Scientist: How does a binder grip a patch made mostly of loops, where prolines and other nonpolar residues mix with acidic side chains and backbone groups that must give up water on binding? The target is a ComF family protein from Marinobacter, possibly just one domain of it, and the binder is a nanobody.

Target: MKHPPAFDSSFIPWRYQYPLDGMIGRYKYRGQRKFGRPLIADFADLVQKARLDGAIAMPEVLVPAPMDARRRRQRGFNQAQDIAETIASALDLPVANGLVRRVRRVRSQRELNREARLANLRGVFEVIPPVPERIAIVDDVVTTGATVRVLSSALREAGARDIQVWALARTPG

Starting nanobody: QVQLVESGGGLVQAGGSLRLSCAASGFIYRFAFTAWYRQAPGKEREWVAAIFNSSGSTKYADSVKGRFTISRDNAKNTVYLQMNSLKPEDTAVYYCYVNGSTEYWGQGTQVTVSA

Co-folded model of the target and the binder:
Amino acid sequence: MKHPPAFDSSFIPWRYQYPLDGMIGRYKYRGQRKFGRPLIADFADLVQKARLDGAIAMPEVLVPAPMDARRRRQRGFNQAQDIAETIASALDLPVANGLVRRVRRVRSQRELNREARLANLRGVFEVIPPVPERIAIVDDVVTTGATVRVLSSALREAGARDIQVWALARTPG
Amino acid sequence: QVQLVESGGGLVQAGGSLRLSCAASGFIYRFAFTAWYRQAPGKEREWVAAIFNSSGSTKYADSVKGRFTISRDNAKNTVYLQMNSLKPEDTAVYYCYVNGSTEYWGQGTQVTVSA
Repeated sequence: MKHPPAFDSSFIPWRYQYPLDGMIGRYKYRGQRKFGRPLIADFADLVQKARLDGAIAMPEVLVPAPMDARRRRQRGFNQAQDIAETIASALDLPVANGLVRRVRRVRSQRELNREARLANLRGVFEVIPPVPERIAIVDDVVTTGATVRVLSSALREAGARDIQVWALARTPG
Repeated sequence: QVQLVESGGGLVQAGGSLRLSCAASGFIYRFAFTAWYRQAPGKEREWVAAIFNSSGSTKYADSVKGRFTISRDNAKNTVYLQMNSLKPEDTAVYYCYVNGSTEYWGQGTQVTVSA
């Protein structure tokens, strides 16, 4: 293996295609949380079943993928946050907010302190200590995987040892 | 409304010890960790120590490793920071922090370490 994986495992049960793409799209772009509730509830049930079956290892915390600040203001909420909170309730796991912040390219070009320089090699995320060892990153849709790989690398450099990615859907391959 | 109340700060000579306490006024469900941060005059607030709720594991900033110990007494709903071998550089306001879906900060307690 020439390049070790940035994260250790994933749980992404659905494909982002018809009819699911319309369902997630309504939830994602309209800001109406009620459209996502049945889908997120189904996802939480699948995660809980996978836990009970031993198919996934339990993380210590859930970490919602950060949303761009401009898009956050436009939508009024973070879909990854909503998904993470629903799973947290179903699995009795905490959500760890504030560990990861999306930084602009101008800020990433500034001289950062020593610890932050390694995270800056990714150019997108700043990780704020402390970081738990066992984490599941939560997102709504994984496309190329680039975002979750960069985020995973930053969290690992900050002390995470077991990183999972949980998402509703991935784009078809 | 949950509040975090720190106590145990004060004036101590270099080489001495203090134990800080952080008591929560109510129950906090599904939190990720409790941590101590500190802020010296004119400096940014910095992380000092943490205890993770699920695993009970602890982590420390490099500047305090081997000198500070974080611990938890679940019966008293209280987290402690035992600070040994104190240095003047440890002088700061120390804040208790709980991370979860809701983040809670205490009001801080002053620690002053004289030469």

Colleague: Every structure here, and every gain, loss or tie, is a computational estimate rather than a measurement. Numbering runs sequentially along each chain, without an antibody scheme. Each variant is compared with the working design, the best so far.

Scientist: Binder Ala32, in CDR1, rests against target Pro94 and Ala96. Does the binder attach better after Ala32→Gly?

Colleague: No, it is predicted to attach far less well, and no reliable bound arrangement emerges. Losing the methyl group may leave a gap and loosen the loop.

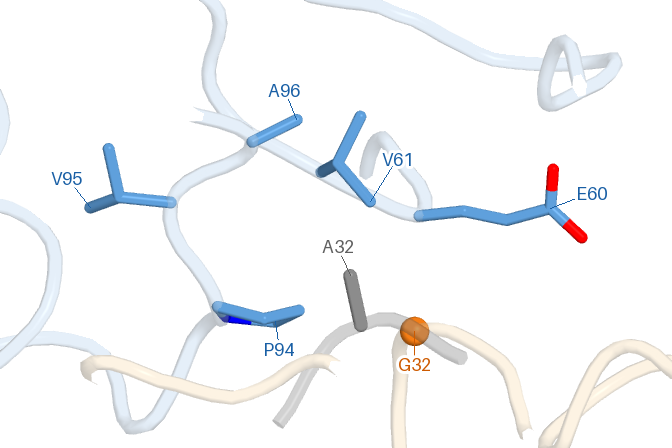
Ala32→Gly near target Pro94 and Ala96, with the old side chain gray, the new residue orange and target residues blue. Here and below, any dashes link polar atoms that lie close in one sampled model; a bond that most other predictions lack is treated as absent in the text.

Scientist: Binder Tyr97, in CDR3, only grazes target Asn97. Does Tyr97→Val leave binding unchanged?

Colleague: Yes, essentially unchanged in the prediction, so tyrosine stays. Valine makes no lasting contact, and binder Ser101 loses its hydrogen bond to target Glu85. Neither contact seems to matter much.

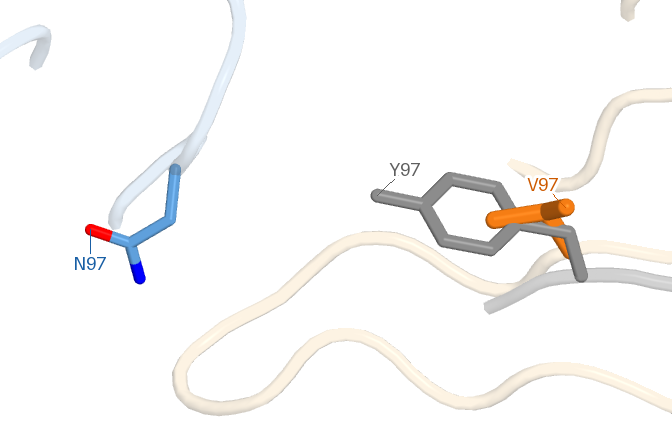
Tyr97→Val beside target Asn97.

Scientist: Binder Ser57, in CDR2, has no stable partner on the target. Does Ser57→His make the binder stickier?

Colleague: No, it is modelled as about equally sticky, and serine stays. Histidine brushes target Glu133, and binder Gly100 gains a backbone-to-backbone hydrogen bond with target Asn97, apparently to little effect.

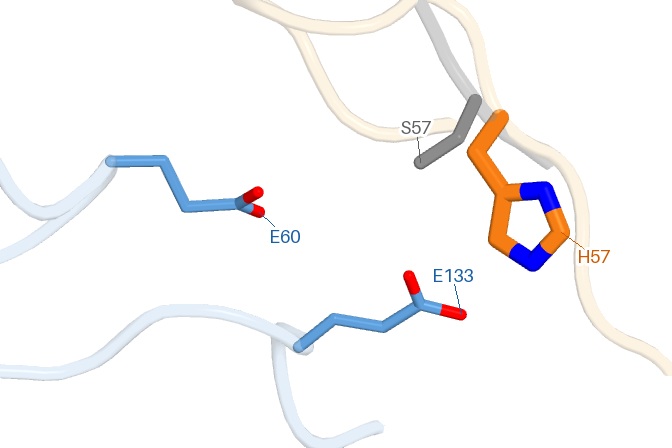
Ser57→His with target Glu60 and Glu133.

Scientist: Binder Ser55, also in CDR2, hydrogen-bonds to target Glu60. What is the expected outcome of Ser55→Tyr?

Colleague: Probably greatly diminished binding. The complex cannot be modelled with confidence, so the cause is uncertain, but a large ring may not fit where the small hydroxyl side chain does.

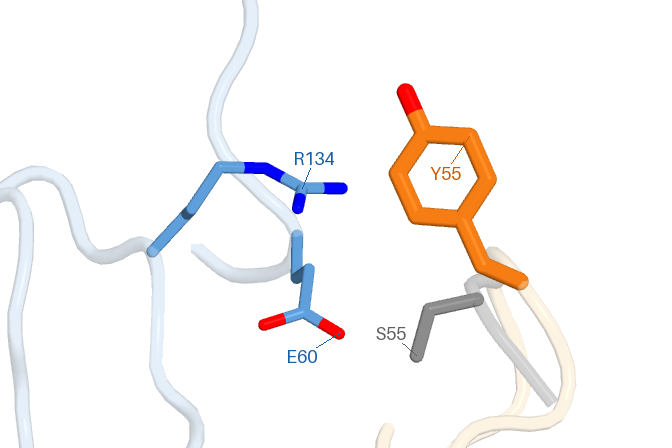
Ser55→Tyr with target Glu60 and Arg134.

Scientist: In CDR3, binder Ser101 hydrogen-bonds to target Glu85 and, through its backbone, to Val95 and Asn97. How does Ser101→Gly alter the interaction?

Colleague: The predicted interaction is enhanced, and Gly101 enters the working design. Its backbone bonds to Val95 and Asn97 persist, while the Glu85 bond goes, as does binder Gly100's bond to Asn97. Lost contacts don't explain a gain, though glycine's freedom may let the loop settle with less strain.

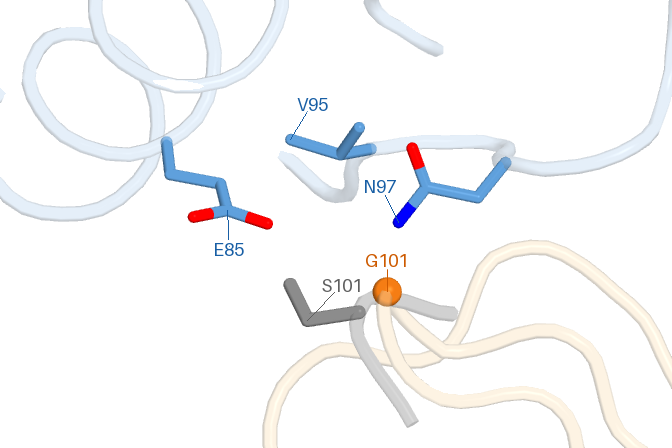
Ser101→Gly with target Glu85, Val95 and Asn97.

Scientist: With Gly101 in place, binder Ser55 only skims target Glu60. Is Ser55→Tyr an improvement on this working design?

Colleague: No, it is a predicted step backward. Tyrosine lies against target Glu60 and Arg134, but covering charged groups can cost them their hydration. Both backgrounds favor serine.

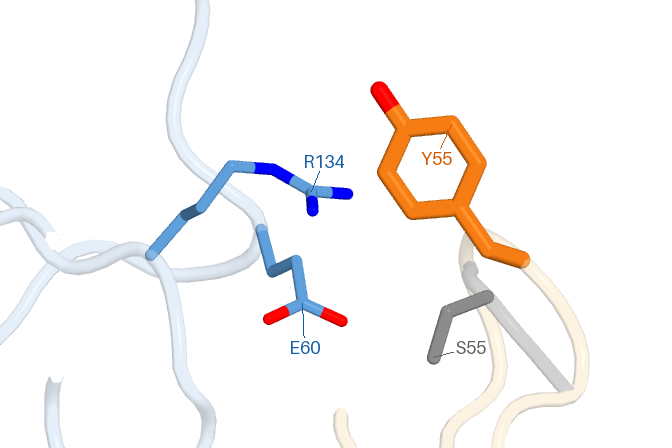
Ser55→Tyr in the Gly101 background, with target Glu60 and Arg134.

Scientist: Binder Phe31, in CDR1, makes only glancing contact with target Pro94. Does the binder attach better after Phe31→Ile?

Colleague: Yes, it is predicted to attach better, and Ile31 is carried forward. Isoleucine also just grazes Pro94, but neighboring Ala32 now reaches target Val61. The benefit may be indirect, with the smaller, branched residue helping CDR1 sit closer.

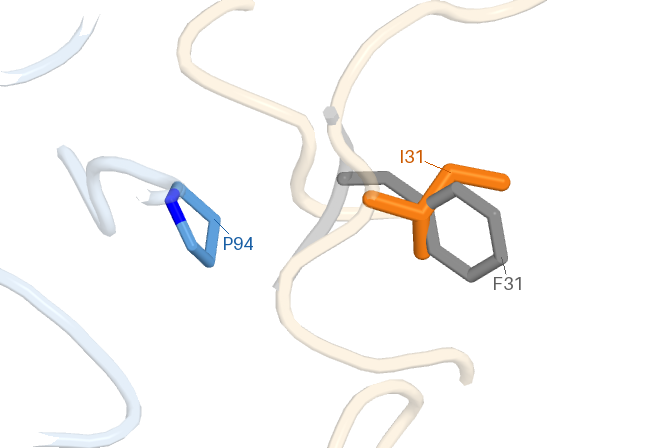
Phe31→Ile beside target Pro94.

Scientist: Binder Gly100, in CDR3, lightly brushes target Val95. Does Gly100→Ser leave binding unchanged?

Colleague: Yes, computed binding is about the same, so glycine remains. Serine touches Val95 just as lightly, which suggests room for a small side chain but little for it to do.

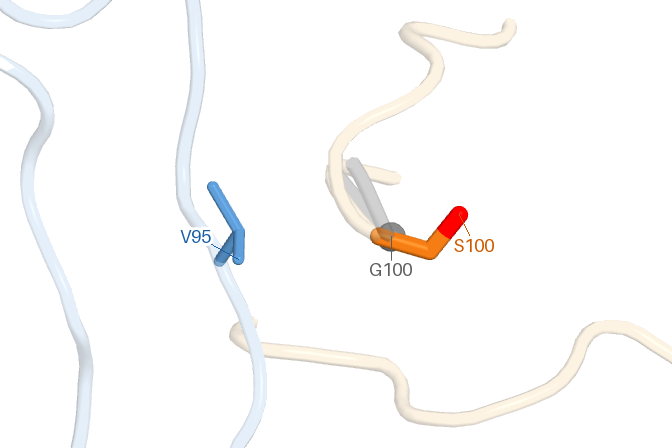
Gly100→Ser beside target Val95.

Scientist: Binder Ala32 now nestles against target Val61 and Pro94. Does Ala32→Phe make the binder stickier?

Colleague: No, it is predicted to be less sticky. The ring keeps those contacts and adds target Ala96 and Pro132. However, binder Ala35 leaves target Pro130, and binder Tyr37 and Lys59 lose their hydrogen bonds to the target backbone at Pro129 and Val131, respectively. The ring may wedge the surfaces apart. With glycine also disfavored, a methyl looks like the best fit.

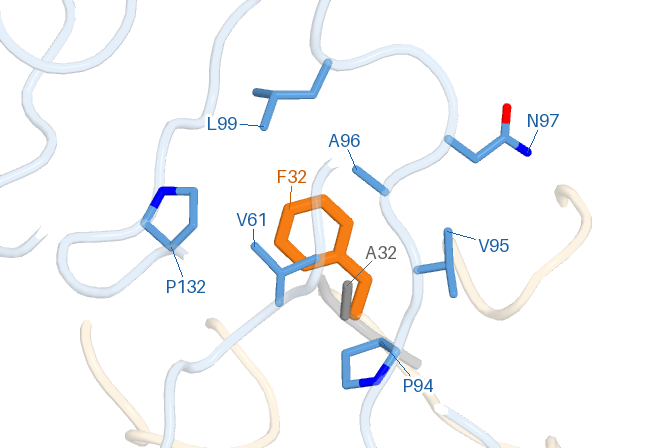
Ala32→Phe among target Val61, Pro94, Ala96 and Pro132.

Scientist: Binder Arg30, in CDR1, lies along target Asp92, Leu93 and Pro94. What is the expected outcome of Arg30→Phe?

Colleague: Probably much weaker binding. Phenylalanine keeps Asp92 and Pro94 but misses Leu93, and binder Ala32 loses target Val61. A rigid ring may follow this surface poorly and displace the loop.

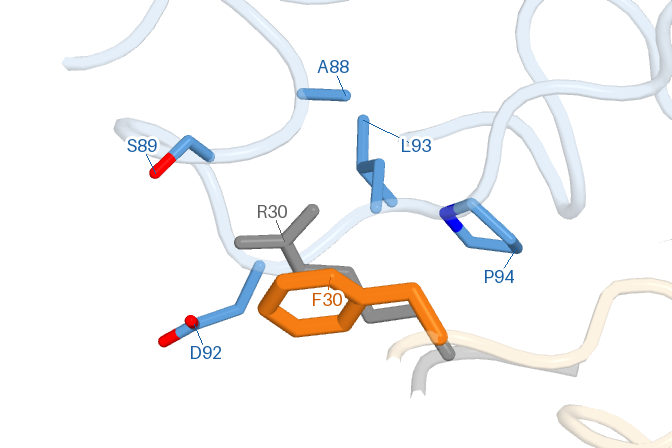
Arg30→Phe with target Asp92, Leu93 and Pro94.

Scientist: Binder Ser57 still lacks a steady contact. How does Ser57→Lys alter the interaction?

Colleague: It leaves the predicted interaction about unaltered, and serine stays. Lysine forms a salt bridge with target Glu133, but if the pair is exposed, it may only repay the cost of shedding water and restraining a long side chain.

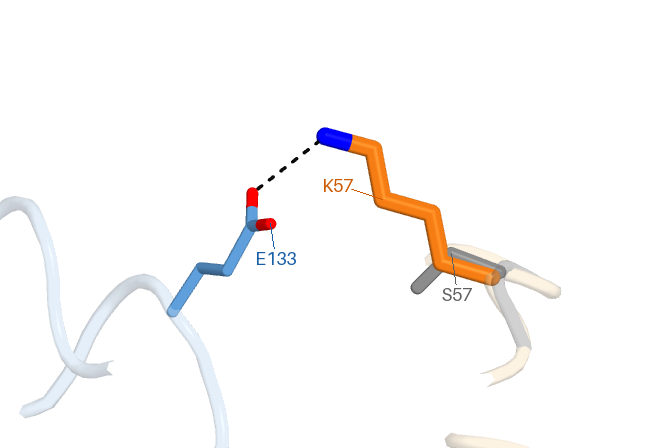
Ser57→Lys beside target Glu133.

Scientist: Return to binder Arg30, against target Asp92, Leu93 and Pro94. Is Arg30→Tyr an improvement?

Colleague: No, it is a large predicted step backward. Tyrosine hydrogen-bonds to Asp92 and contacts Pro94, yet Leu93 is lost, along with binder Ala32's contact with target Val61. That echoes phenylalanine, so the ring is the likely trouble.

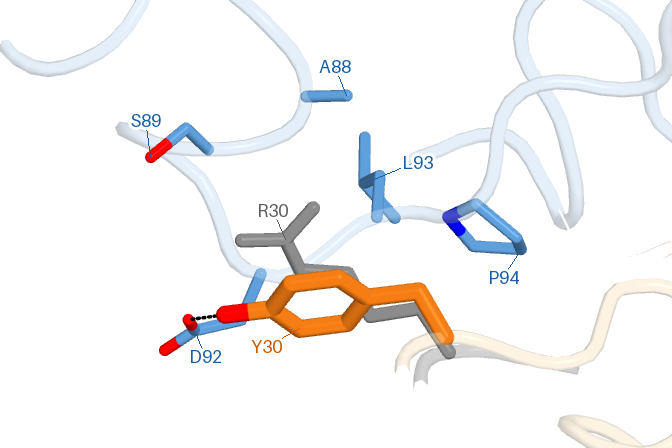
Arg30→Tyr with target Asp92, Leu93 and Pro94.

Scientist: Binder Phe52, in CDR2, covers target Pro130, Val131 and Pro132. Does the binder attach better after Phe52→Tyr?

Colleague: No, it is predicted to attach far less well. Tyrosine gains a hydrogen bond to the Val131 backbone but gives up Pro130, and binder Ala32 parts from target Val61. Satisfying the hydroxyl may pull the ring from its nonpolar seat.

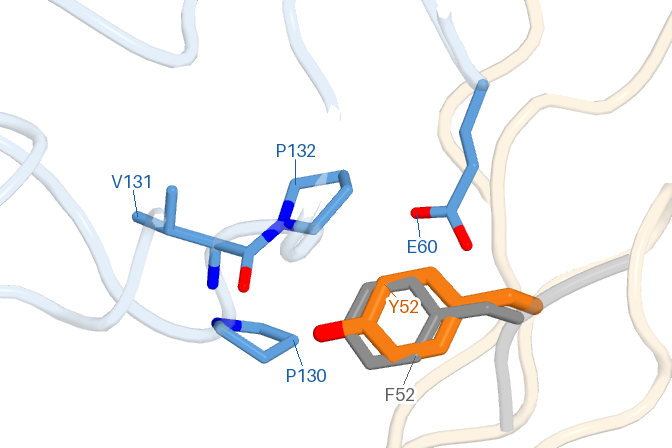
Phe52→Tyr with target Pro130, Val131 and Pro132.

Scientist: Does Arg30→Leu, at the binder position touching target Asp92, Leu93 and Pro94, leave binding unchanged?

Colleague: Yes, it is modelled as roughly unchanged, so arginine stays. Leucine preserves those contacts without any charge. Set beside the aromatic variants, this suggests that an aliphatic shape matters more here than attraction to Asp92.

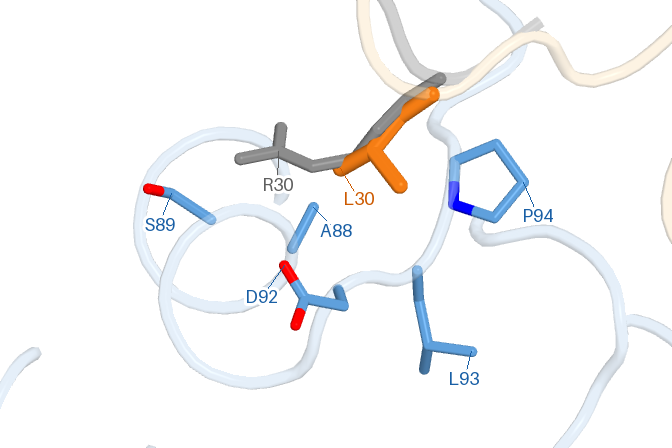
Arg30→Leu with target Asp92, Leu93 and Pro94.

Scientist: Binder Ser54, in CDR2, hardly reaches target Glu60. Does Ser54→Val make the binder stickier?

Colleague: Yes, it is predicted to be stickier, and Val54 joins the working design. Valine presses against target Glu60 and Pro94. Its methyl groups plausibly fill spare room between the proline ring and the carbon stem of the glutamate.

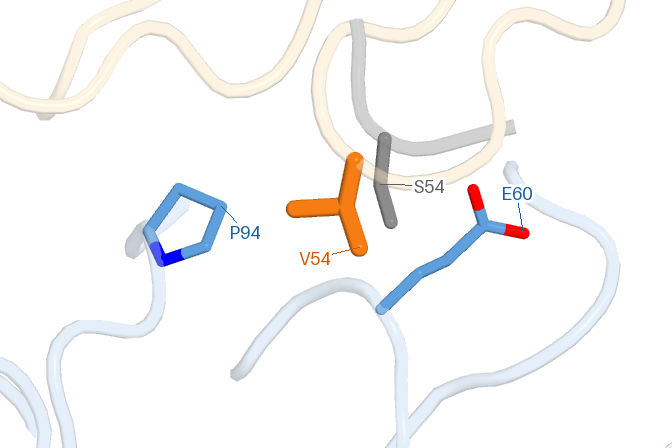
Ser54→Val with target Glu60 and Pro94.

Scientist: With Val54 nearby, binder Phe52 still spans target Pro130, Val131 and Pro132. What is the expected outcome of Phe52→Tyr now?

Colleague: Probably diminished binding. Again the Val131 backbone bond appears, while Pro130 is released and binder Ala32 loses target Val61. The repeat supports the inference that this spot prefers a plain nonpolar ring.

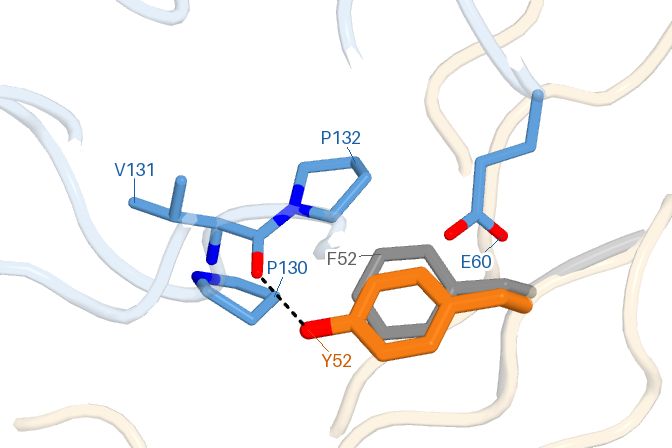
Phe52→Tyr in the Val54 background, with target Pro130, Val131 and Pro132.

Scientist: Binder Glu103, in CDR3, sits at the fringe of target Asn97 and Gly98. How does Glu103→Gln alter the interaction?

Colleague: The computed interaction is essentially unaltered, and glutamate stays. Glutamine makes the same faint contacts, so the charge seems to matter little.

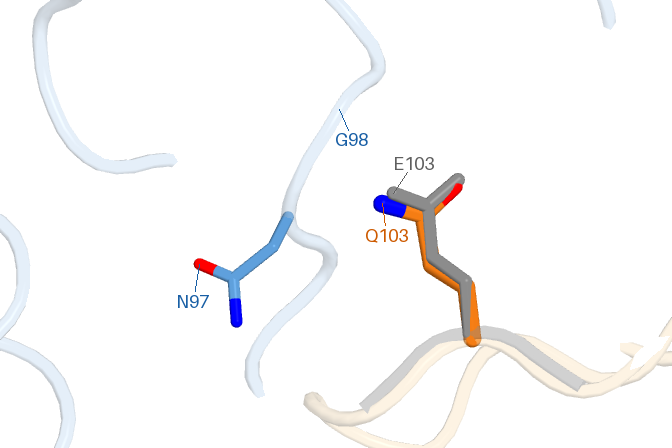
Glu103→Gln beside target Asn97 and Gly98.

Scientist: Which design comes out best overall?

Colleague: The one carrying Ser101→Gly, Phe31→Ile and Ser54→Val. It is predicted to bind far better than the start, with a confidently modelled interface.

Best design: QVQLVESGGGLVQAGGSLRLSCAASGFIYRIAFTAWYRQAPGKEREWVAAIFNVSGSTKYADSVKGRFTISRDNAKNTVYLQMNSLKPEDTAVYYCYVNGGTEYWGQGTQVTVSA

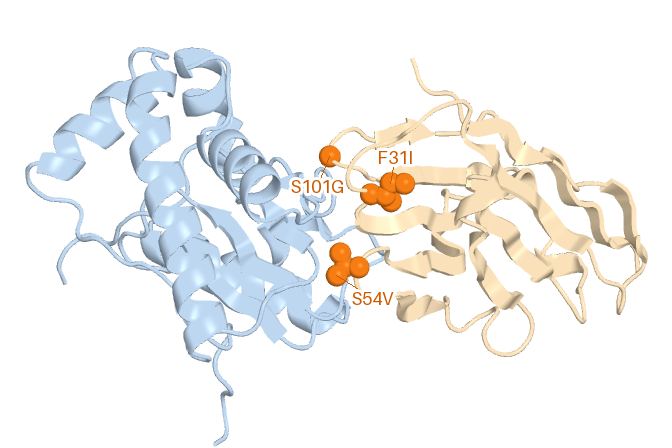
The whole final complex, with the target pale blue, the binder pale orange and side chains that differ from the start as orange spheres.

Scientist: So what does this target want from a binder?

Colleague: The predictions favor close nonpolar packing on two proline-bearing stretches, supported by hydrogen bonds to the target's backbone. Along target Pro129 to Pro132, binder Phe33, Ala35, Trp47, Ala50 and Phe52 supply the packing, while Tyr37 and Lys59 bond to the backbone. Of these, only Phe52 is varied, and it does better without a hydroxyl.

Around target Pro94, the favored binder residues are a small alanine at 32, a compact valine at 54, isoleucine at 31, and arginine or leucine at 30. In the final model, Arg30 contacts target Ala88, Ser89, Asp92 and Pro94. Binder Ser55 offers a small hydrogen-bond donor to target Glu60. In CDR3, Asn99 bonds to the backbone of target Asn97, and Gly101 uses its own backbone to hold target Val95 and Asn97.

The predictions argue against aromatic rings at binder positions 30, 32 and 55, glycine at 32 and tyrosine at 52. The swaps at 57, 97, 100 and 103 change little, and an extra hydrogen bond or salt bridge alone does not signal stronger predicted binding.